# Pairing a minibinder with a strand of HypA

The binder covers an exposed β-strand near the C-terminus of the hydrogenase maturation factor HypA from Shewanella baltica, along with part of a neighbouring helix. The third strand of this 64-residue minibinder lies alongside the target strand, joined to it by backbone hydrogen bonds.

Target: MHEYSIVSALIEQCEQHALANHAAKITRVDIKLGVMSGVEPSLLQTAFDTFKLDSICKAAQLNIQIQPLVILCQDCQSESVLSERTVVCPTCQSYRTRVLDGEDMLLMQLEMEQDED

Starting binder: VPEVVVEFIAEGQFLAVGKDSKGRHVFVLIFPLESEFRTAAGSARVAADLRARLQALLIRRAAQ

This is the structural model for those sequences.
């Protein structure tokens, strides 16, 4: 399952950050998940809750913020949040748009603690 | 008010460090967008928001 591979990579990334900062435990992971990322939020959550049990994230809560598409129109310079998969400017109907957000999964924040001993 | 130290890490990361009521270090690491910290004013805003976030977290944990 594609979400299992993503979770494994996320947990590895979290471990690398914890080691770099001398933390022993991760308590919260915040991600921003674009609607066009190809990742299903409920499956990602289930995979995280499963895979975390054998990792530094064992006690961690995963928080997923869903990010809709955001575009910048190159013709009218408006920024728009879209509810559809089309990237047409809703203001002026231009096809000359640039996607600003909504296509990626991004690690936004980690909460961590030192070991008790 | 809990003491929190915030540090910019060269890889576009900000780290806040504080201590809980038991003296254990608590860390919050964030990965802001480049546009948010590209200027000195933006960087100061990111750091101030991060400090306040960890301070609030430590206050809430102490109230438990």
């Amino acid at each position: 399952m594609h979400e299992y591979s993503i979770v494994s990579a996320l947990i590895e990334q979290c471990e690398q950050h914890a080691l770099a900062n001398h933390a022993a435990k991760i308590t919260r992971v915040d991600i921003k998940l674009g609607v066009m990322s190809g990742v299903e939020p409920s499956l990602l959550q289930t995979a995280f809750d499963t895979f975390k049990l054998d990792s530094i994230c064992k006690a961690a809560q995963l928080n997923i913020q869903i990010q809709p598409l955001v575009i910048l129109c190159q013709d009218c310079q408006s920024e728009s949040v879209l509810s559809e998969r089309t990237v047409v400017c809703p203001t002026c109907q231009s096809y000359r748009t640039r996607v600003l957000d909504g296509e990626d999964m991004l690690l936004m924040q980690l909460e961590m603690e030192q070991d008790e001993d | 008010v809990p003491e929190v130290v915030v540090e910019f890490i060269a890889e576009g990361q900000f780290l806040a460090v504080g201590k809980d009521s038991k003296g254990r270090h608590v860390f919050v690491l964030i990965f802001p967008l480049e546009s948010e910290f590209r200027t000195a004013a933006g960087s100061a805003r990111v750091a101030a928001d991060l400090r306040a976030r960890l301070q609030a977290l430590l206050i809430r944990r102490a109230a438990q």

Nothing here is measured in a lab: every structure and every effect is a computed prediction. Each step makes substitutions in the best binder so far, called the parent.

## Step 1

How does F27K+V28F+F31L change binding? It sharply erodes predicted binding.

On the pairing strand, the binder's F27 rests against target A23, M112, E113 and Q114. Lysine hydrogen-bonds to target N21 and Q114 but keeps only the M112 packing. The new F28 meets target E111 in place of Q109, and L31, just past the strand, gives up packing with target M108 and Q109. Thinner packing may hurt this parent, though no substitution is isolated.

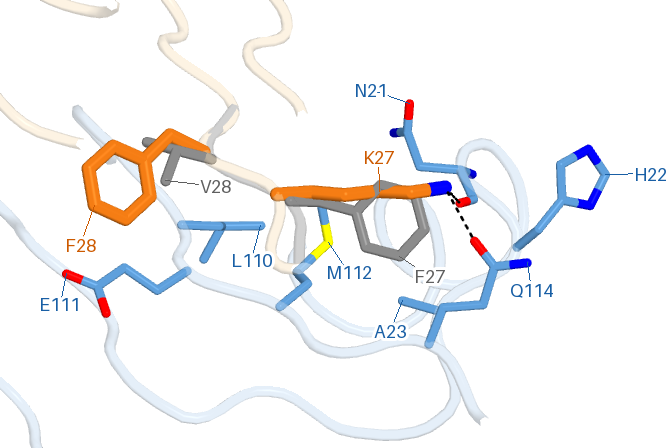
F27K and V28F near target N21, E111, M112 and Q114, with old side chains gray, new ones orange and target residues blue. These views use one predicted model apiece and draw its polar contacts as dashes; only those that persist from model to model count as bonds in the text.

## Step 2

A10E+R24K+F27M+F31L: good idea or bad idea for binding? Bad idea; predicted binding drops.

The binder's M27 keeps the phenylalanine's partners, K24 keeps the salt bridge to target E113, and E10, on the first strand, makes no lasting contact. Binder L31 loses packing with target H17, M108 and Q109, and binder L29 leaves target M112, either of which may contribute.

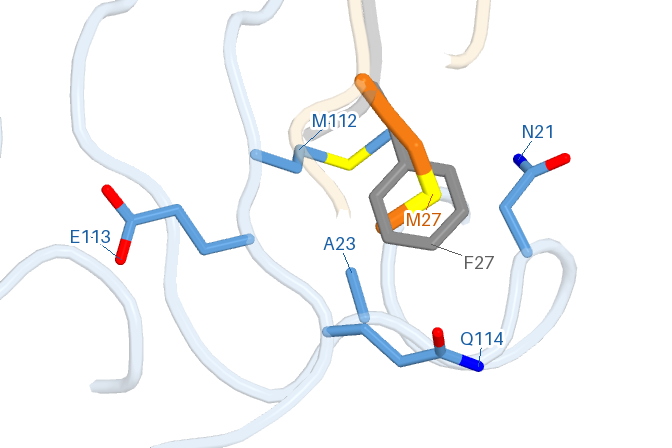
F27M beside target A23, M112, E113 and Q114.

## Step 3

Is binding diminished in the R24K+H25T+F27M+L57Y variant? Yes, greatly diminished in the prediction.

Three substitutions fall on the pairing strand, where the binder's H25 hydrogen-bonds to target Q114. The fourth enlarges L57, on the binder's second helix, which grazes target E111. The variant cannot be placed reliably, so contacts cannot explain the loss.

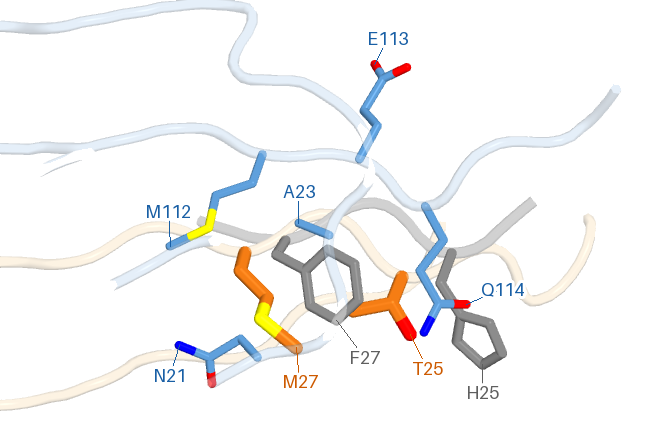
F27M and H25T with target A23, M112, E113 and Q114.

## Step 4

Would H25S+F27H+I30M+R61Q be a gain or a loss for binding? A large predicted loss.

Neutral Q61, on the binder's second helix, gives up arginine's salt bridge to target E113. Along the binder's strand, S25 loses a hydrogen bond to target Q114, H27 gains one but leaves target A23 and E113, and M30 only brushes target Q109. These losses may add up.

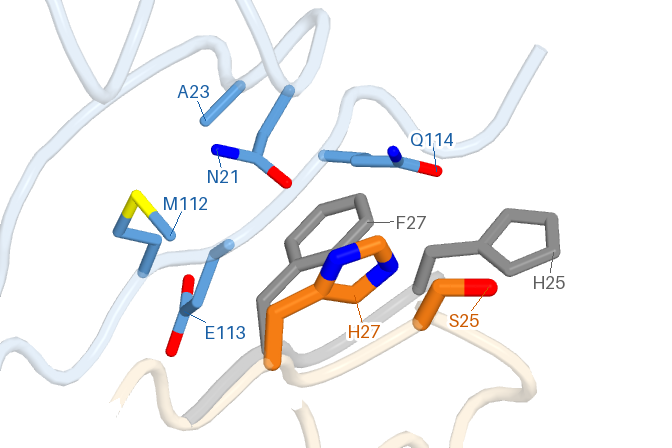
F27H and H25S near target M112, E113 and Q114.

## Step 5

Is the R24Q+V28F+I30H variant a stronger binder than the parent? No, it is predicted to be far weaker.

In the parent, R24 forms a salt bridge with target E113, while V28 and I30 both lean on target Q109. Glutamine removes that charge, but the variant has no dependable modelled position, so the cause stays open.

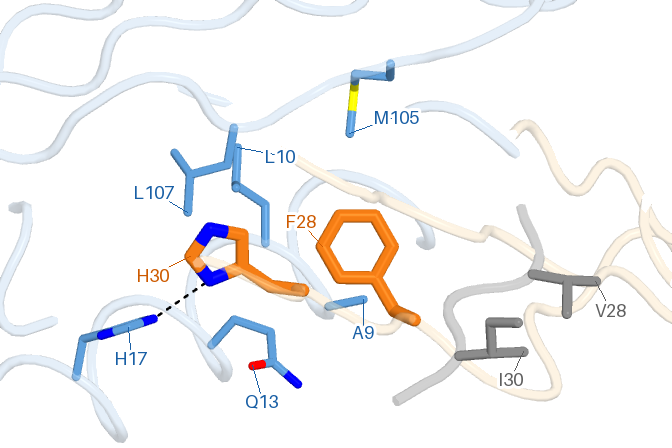
V28F and I30H, with the old binder laid onto the new pose, near target L10, Q13, H17 and L107.

## Step 6

How does V28F alone change binding? It leaves predicted binding about as it is.

The larger side chain, midway along the pairing strand, trades contact with target Q109 for contact with E111, apparently an even exchange. It therefore cannot by itself account for steps 1 and 5. The starting binder remains the parent.

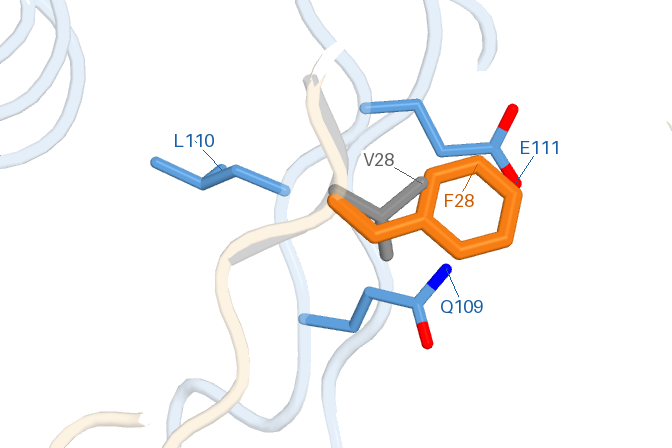
V28F opposite target Q109, L110 and E111.

## Step 7

I30H: good idea or bad idea? Good idea; predicted affinity rises slightly.

Isoleucine, at the end of the pairing strand, simply lies against target Q109. Histidine hydrogen-bonds to that residue and to the backbone of target M108. These polar partners seem to suit it, even though binder L29 loses touch with target M112. I30H is carried forward.

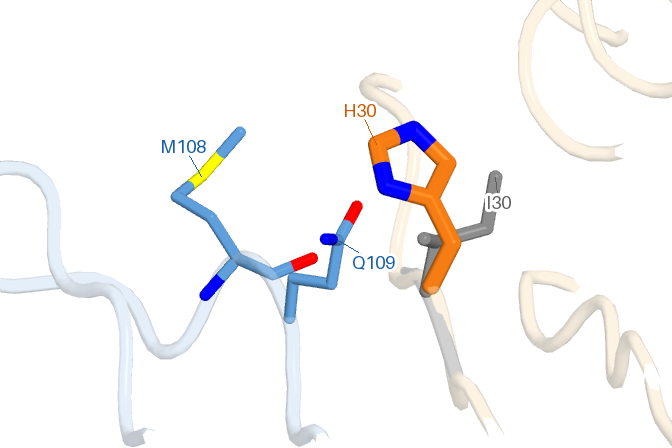
I30H beside target M108 and Q109.

## Step 8

Is binding diminished by R24Q+F27L+V28F? No; predicted binding is enhanced.

The binder's Q24 exchanges salt bridges with target E113 and E116 for a hydrogen bond to the Q114 backbone. Binder L27 still packs against target M112 and Q114, and F28 now spans target Q109 and E111.

This variant differs from the far weaker one in step 5 only by F27L, so leucine matters in this setting. Perhaps a smaller nonpolar side chain lets the altered strand settle. All three substitutions join the parent.

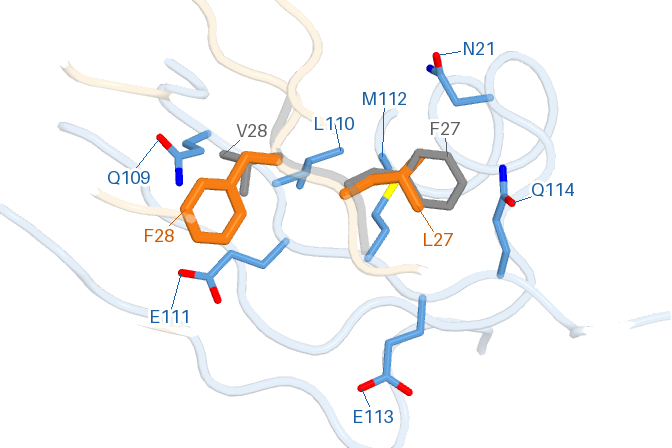
F27L and V28F with target Q109, E111, M112 and Q114.

## Step 9

Would V5D+H25T+A47K be a gain or a loss? Neither one, in the prediction.

Binder positions 5 and 47, on the first strand and second helix, have no lasting target contact before or after. Binder T25 preserves the backbone pairing with target Q114, and new hydrogen bonds to target E116 bring no evident benefit. The parent stays.

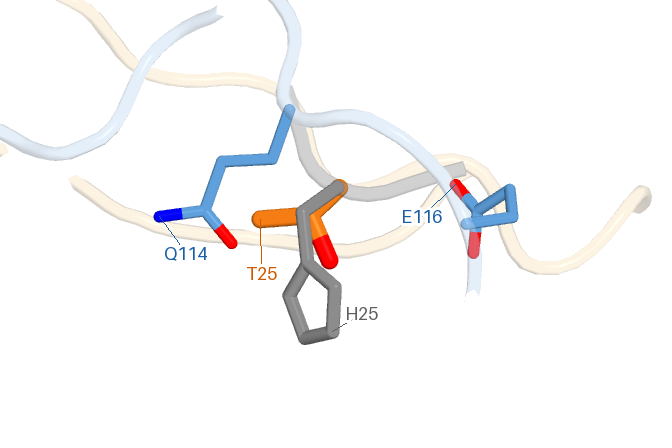
H25T near target Q114 and E116.

## Step 10

Is the I9R+F28N+L29H variant stronger than the parent? No, it is computed to be much weaker.

Three nonpolar binder residues turn polar: I9 at the fringe of target N21, F28 across target Q109 and E111, and L29 against target H17 and L110. Lost hydrophobic packing is a plausible cause, but there is no trustworthy complex to confirm it.

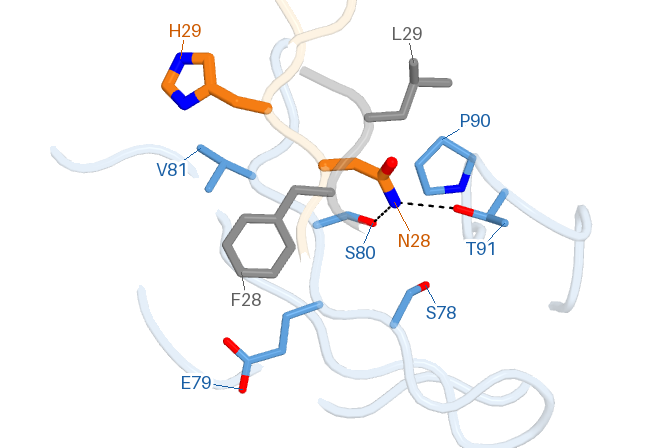
F28N and L29H, with the old binder laid onto the new pose, near target E79, S80, V81 and P90.

## Step 11

How does K22R+H25T+S35E change binding? It severely erodes predicted binding.

The binder's loop residue K22 only skims target E116, and its S35, in the first helix, has no steady partner. H25T is tolerated in step 9, which casts suspicion on the other two or on the combination. The variant's placement is uncertain, and the contacts offer no explanation.

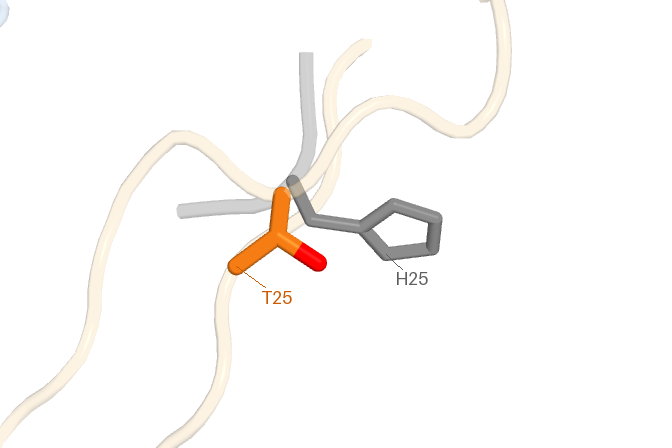
H25T, with the old binder laid onto the new pose and no target residue close enough to draw.

## Step 12

H25T+L27K+F31L+R53Q: good idea or bad idea? Neither, really. Predicted binding holds steady.

Binder K27 trades packing with target M112 for hydrogen bonds to N21 and Q114. Binder L31 retains target L107 and M108, and Q53, on the second helix, inherits arginine's hydrogen bond to target Q109. New bonds from binder T25 and K19 to target E116 may offset lost packing. The same K27 and L31 appear in step 1, so their effect probably depends on their neighbours. The parent stays.

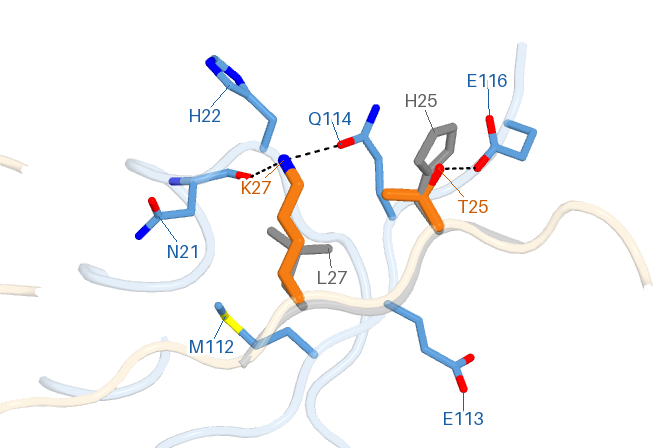
L27K and H25T with target N21, M112, Q114 and E116.

## Step 13

Is binding diminished in the Q24K+H25T+H30D+F31L variant? No, predicted binding is undiminished.

Binder D30 loses histidine's hydrogen bond to target Q109, and L31 lets go of target H17 and Q109. Meanwhile binder K24 restores a salt bridge to target E113, which may compensate. Nothing is carried forward.

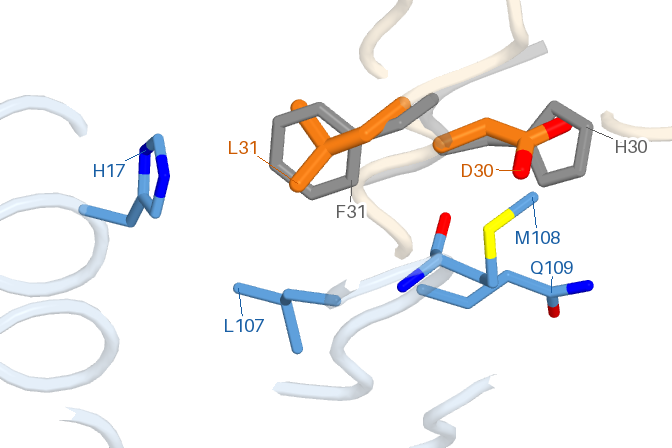
F31L and H30D beside target H17, L107, M108 and Q109.

## Step 14

Would L27I+L29F+R61E be a gain or a loss? A heavy loss, as modelled.

R61E removes the salt bridge to target E113 and offers this acidic patch a negative charge instead. Binder F29 packs against target H17, N21 and M112 but no longer L110, and I27 loses target Q114. The charge reversal and the bulkier ring are both plausible causes.

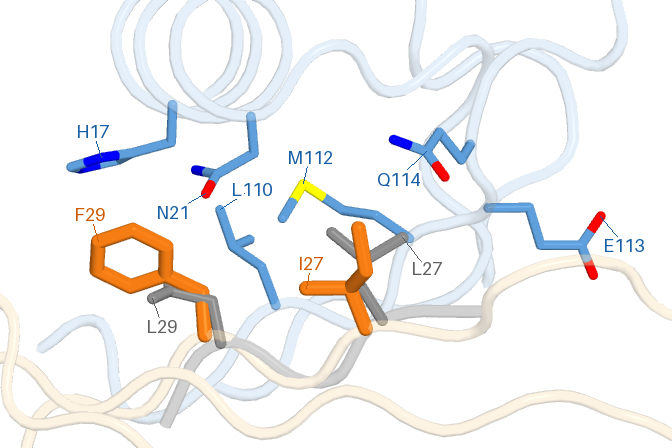
L29F and L27I near target H17, N21, L110 and M112.

## Step 15

Is the I9V+H25T+R53E variant stronger than the parent? No, its predicted binding is far weaker.

Binder E53 forms a salt bridge with target R28 but sits near the like charge of target E111, while binder V9 makes no steady contact. The strand slips: binder V26 replaces L27 in pairing with target M112, and T25 reaches target N21. Since H25T is tolerated elsewhere, the charge reversal may be responsible, though I9V is not excluded.

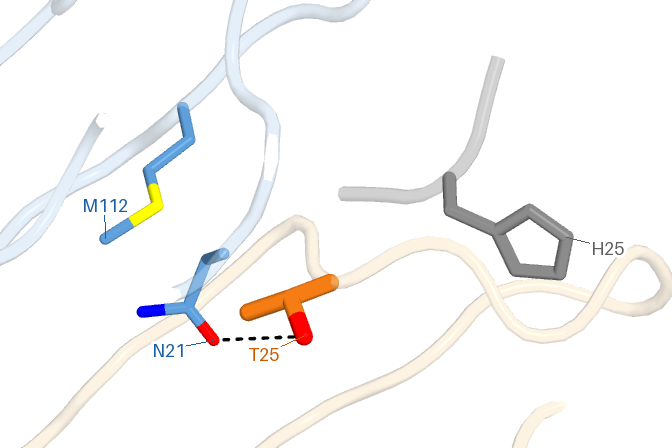
H25T, with the old binder laid onto the new pose, near target N21 and M112.

## Step 16

How does I9Q+H25V+V26Y+F28T change binding? It erodes predicted binding.

The pairing moves by one residue, with binder Y26 and T28 taking over the backbone bonds to target Q114 and M112. The ring across target Q109 and E111 is gone, and binder Q9 finds no partner. The shifted alignment presumably fits less well.

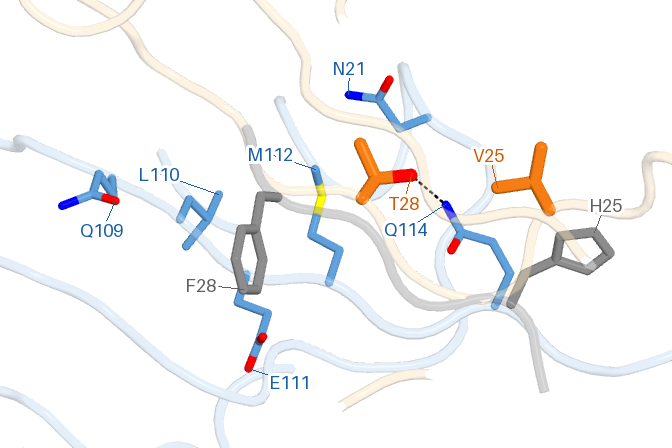
F28T and H25V with target Q109, E111, M112 and Q114.

## Step 17

V1L+H25T+L33P+L57F: good idea or bad idea? Good idea; predicted affinity edges up.

Binder T25 holds target Q114 as histidine does, F57 still only grazes target E111, and the binder's loop residues L1 and P33 make no lasting contact. The contacts do not explain the gain, although proline might stiffen the loop after the pairing strand. All four substitutions are carried forward.

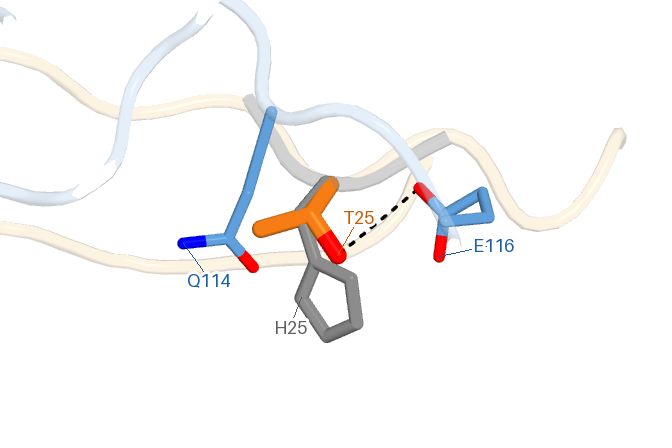
H25T beside target Q114 and E116.

## Step 18

Is binding diminished by F8Q+I9V+L27M+F31L? No, it is expected to stay about the same.

Binder M27 keeps target M112 and touches A23 in place of E113. Binder L31 loses target H17 and Q109 but holds L107 and M108, and the first-strand substitutions hardly meet the target. The preserved backbone pairing may be enough here. The parent stays.

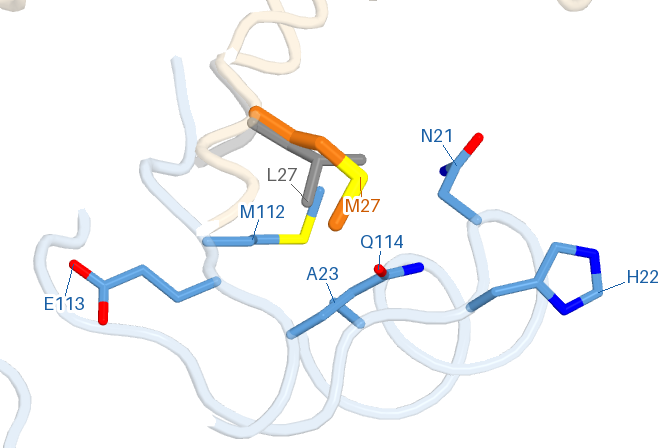
L27M near target A23, M112 and E113.

## Which design comes out best?

The step 17 variant does, with far better predicted binding than the start and a confidently modelled interface. It carries V1L+R24Q+H25T+F27L+V28F+I30H+L33P+L57F.

Final binder: LPEVVVEFIAEGQFLAVGKDSKGQTVLFLHFPPESEFRTAAGSARVAADLRARLQAFLIRRAAQ

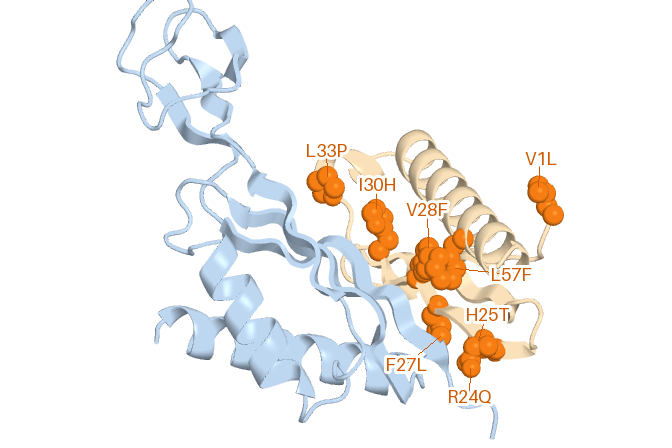
The whole final complex, with the target pale blue, the binder pale orange and side chains that differ from the start as orange spheres.

## What does HypA want from a binder?

The predictions favor a strand held in register, with binder positions 25, 27, 29 and 31 making backbone hydrogen bonds to target Q114, M112, L110 and M108, respectively.

On the face toward the target's helix, they favor leucine at binder positions 27 and 29 and phenylalanine at 31. Later parents tolerate methionine or lysine at 27 and leucine at 31, while 25 accepts histidine or threonine. On the other face, they favor a hydrogen-bonding histidine at 30 and, alongside L27, phenylalanine at 28 over target Q109 and E111. Glutamine or lysine serves at binder position 24. From the binder's helix, R61 pairs with target E113, and arginine or glutamine at 53 bonds to target Q109.

The predictions disfavor glutamate at binder position 53, the loss of R61, replacing L29 with a ring, and small polar residues at 28. Each of these warnings comes from combined substitutions, so it is best checked singly in the parent that will carry it.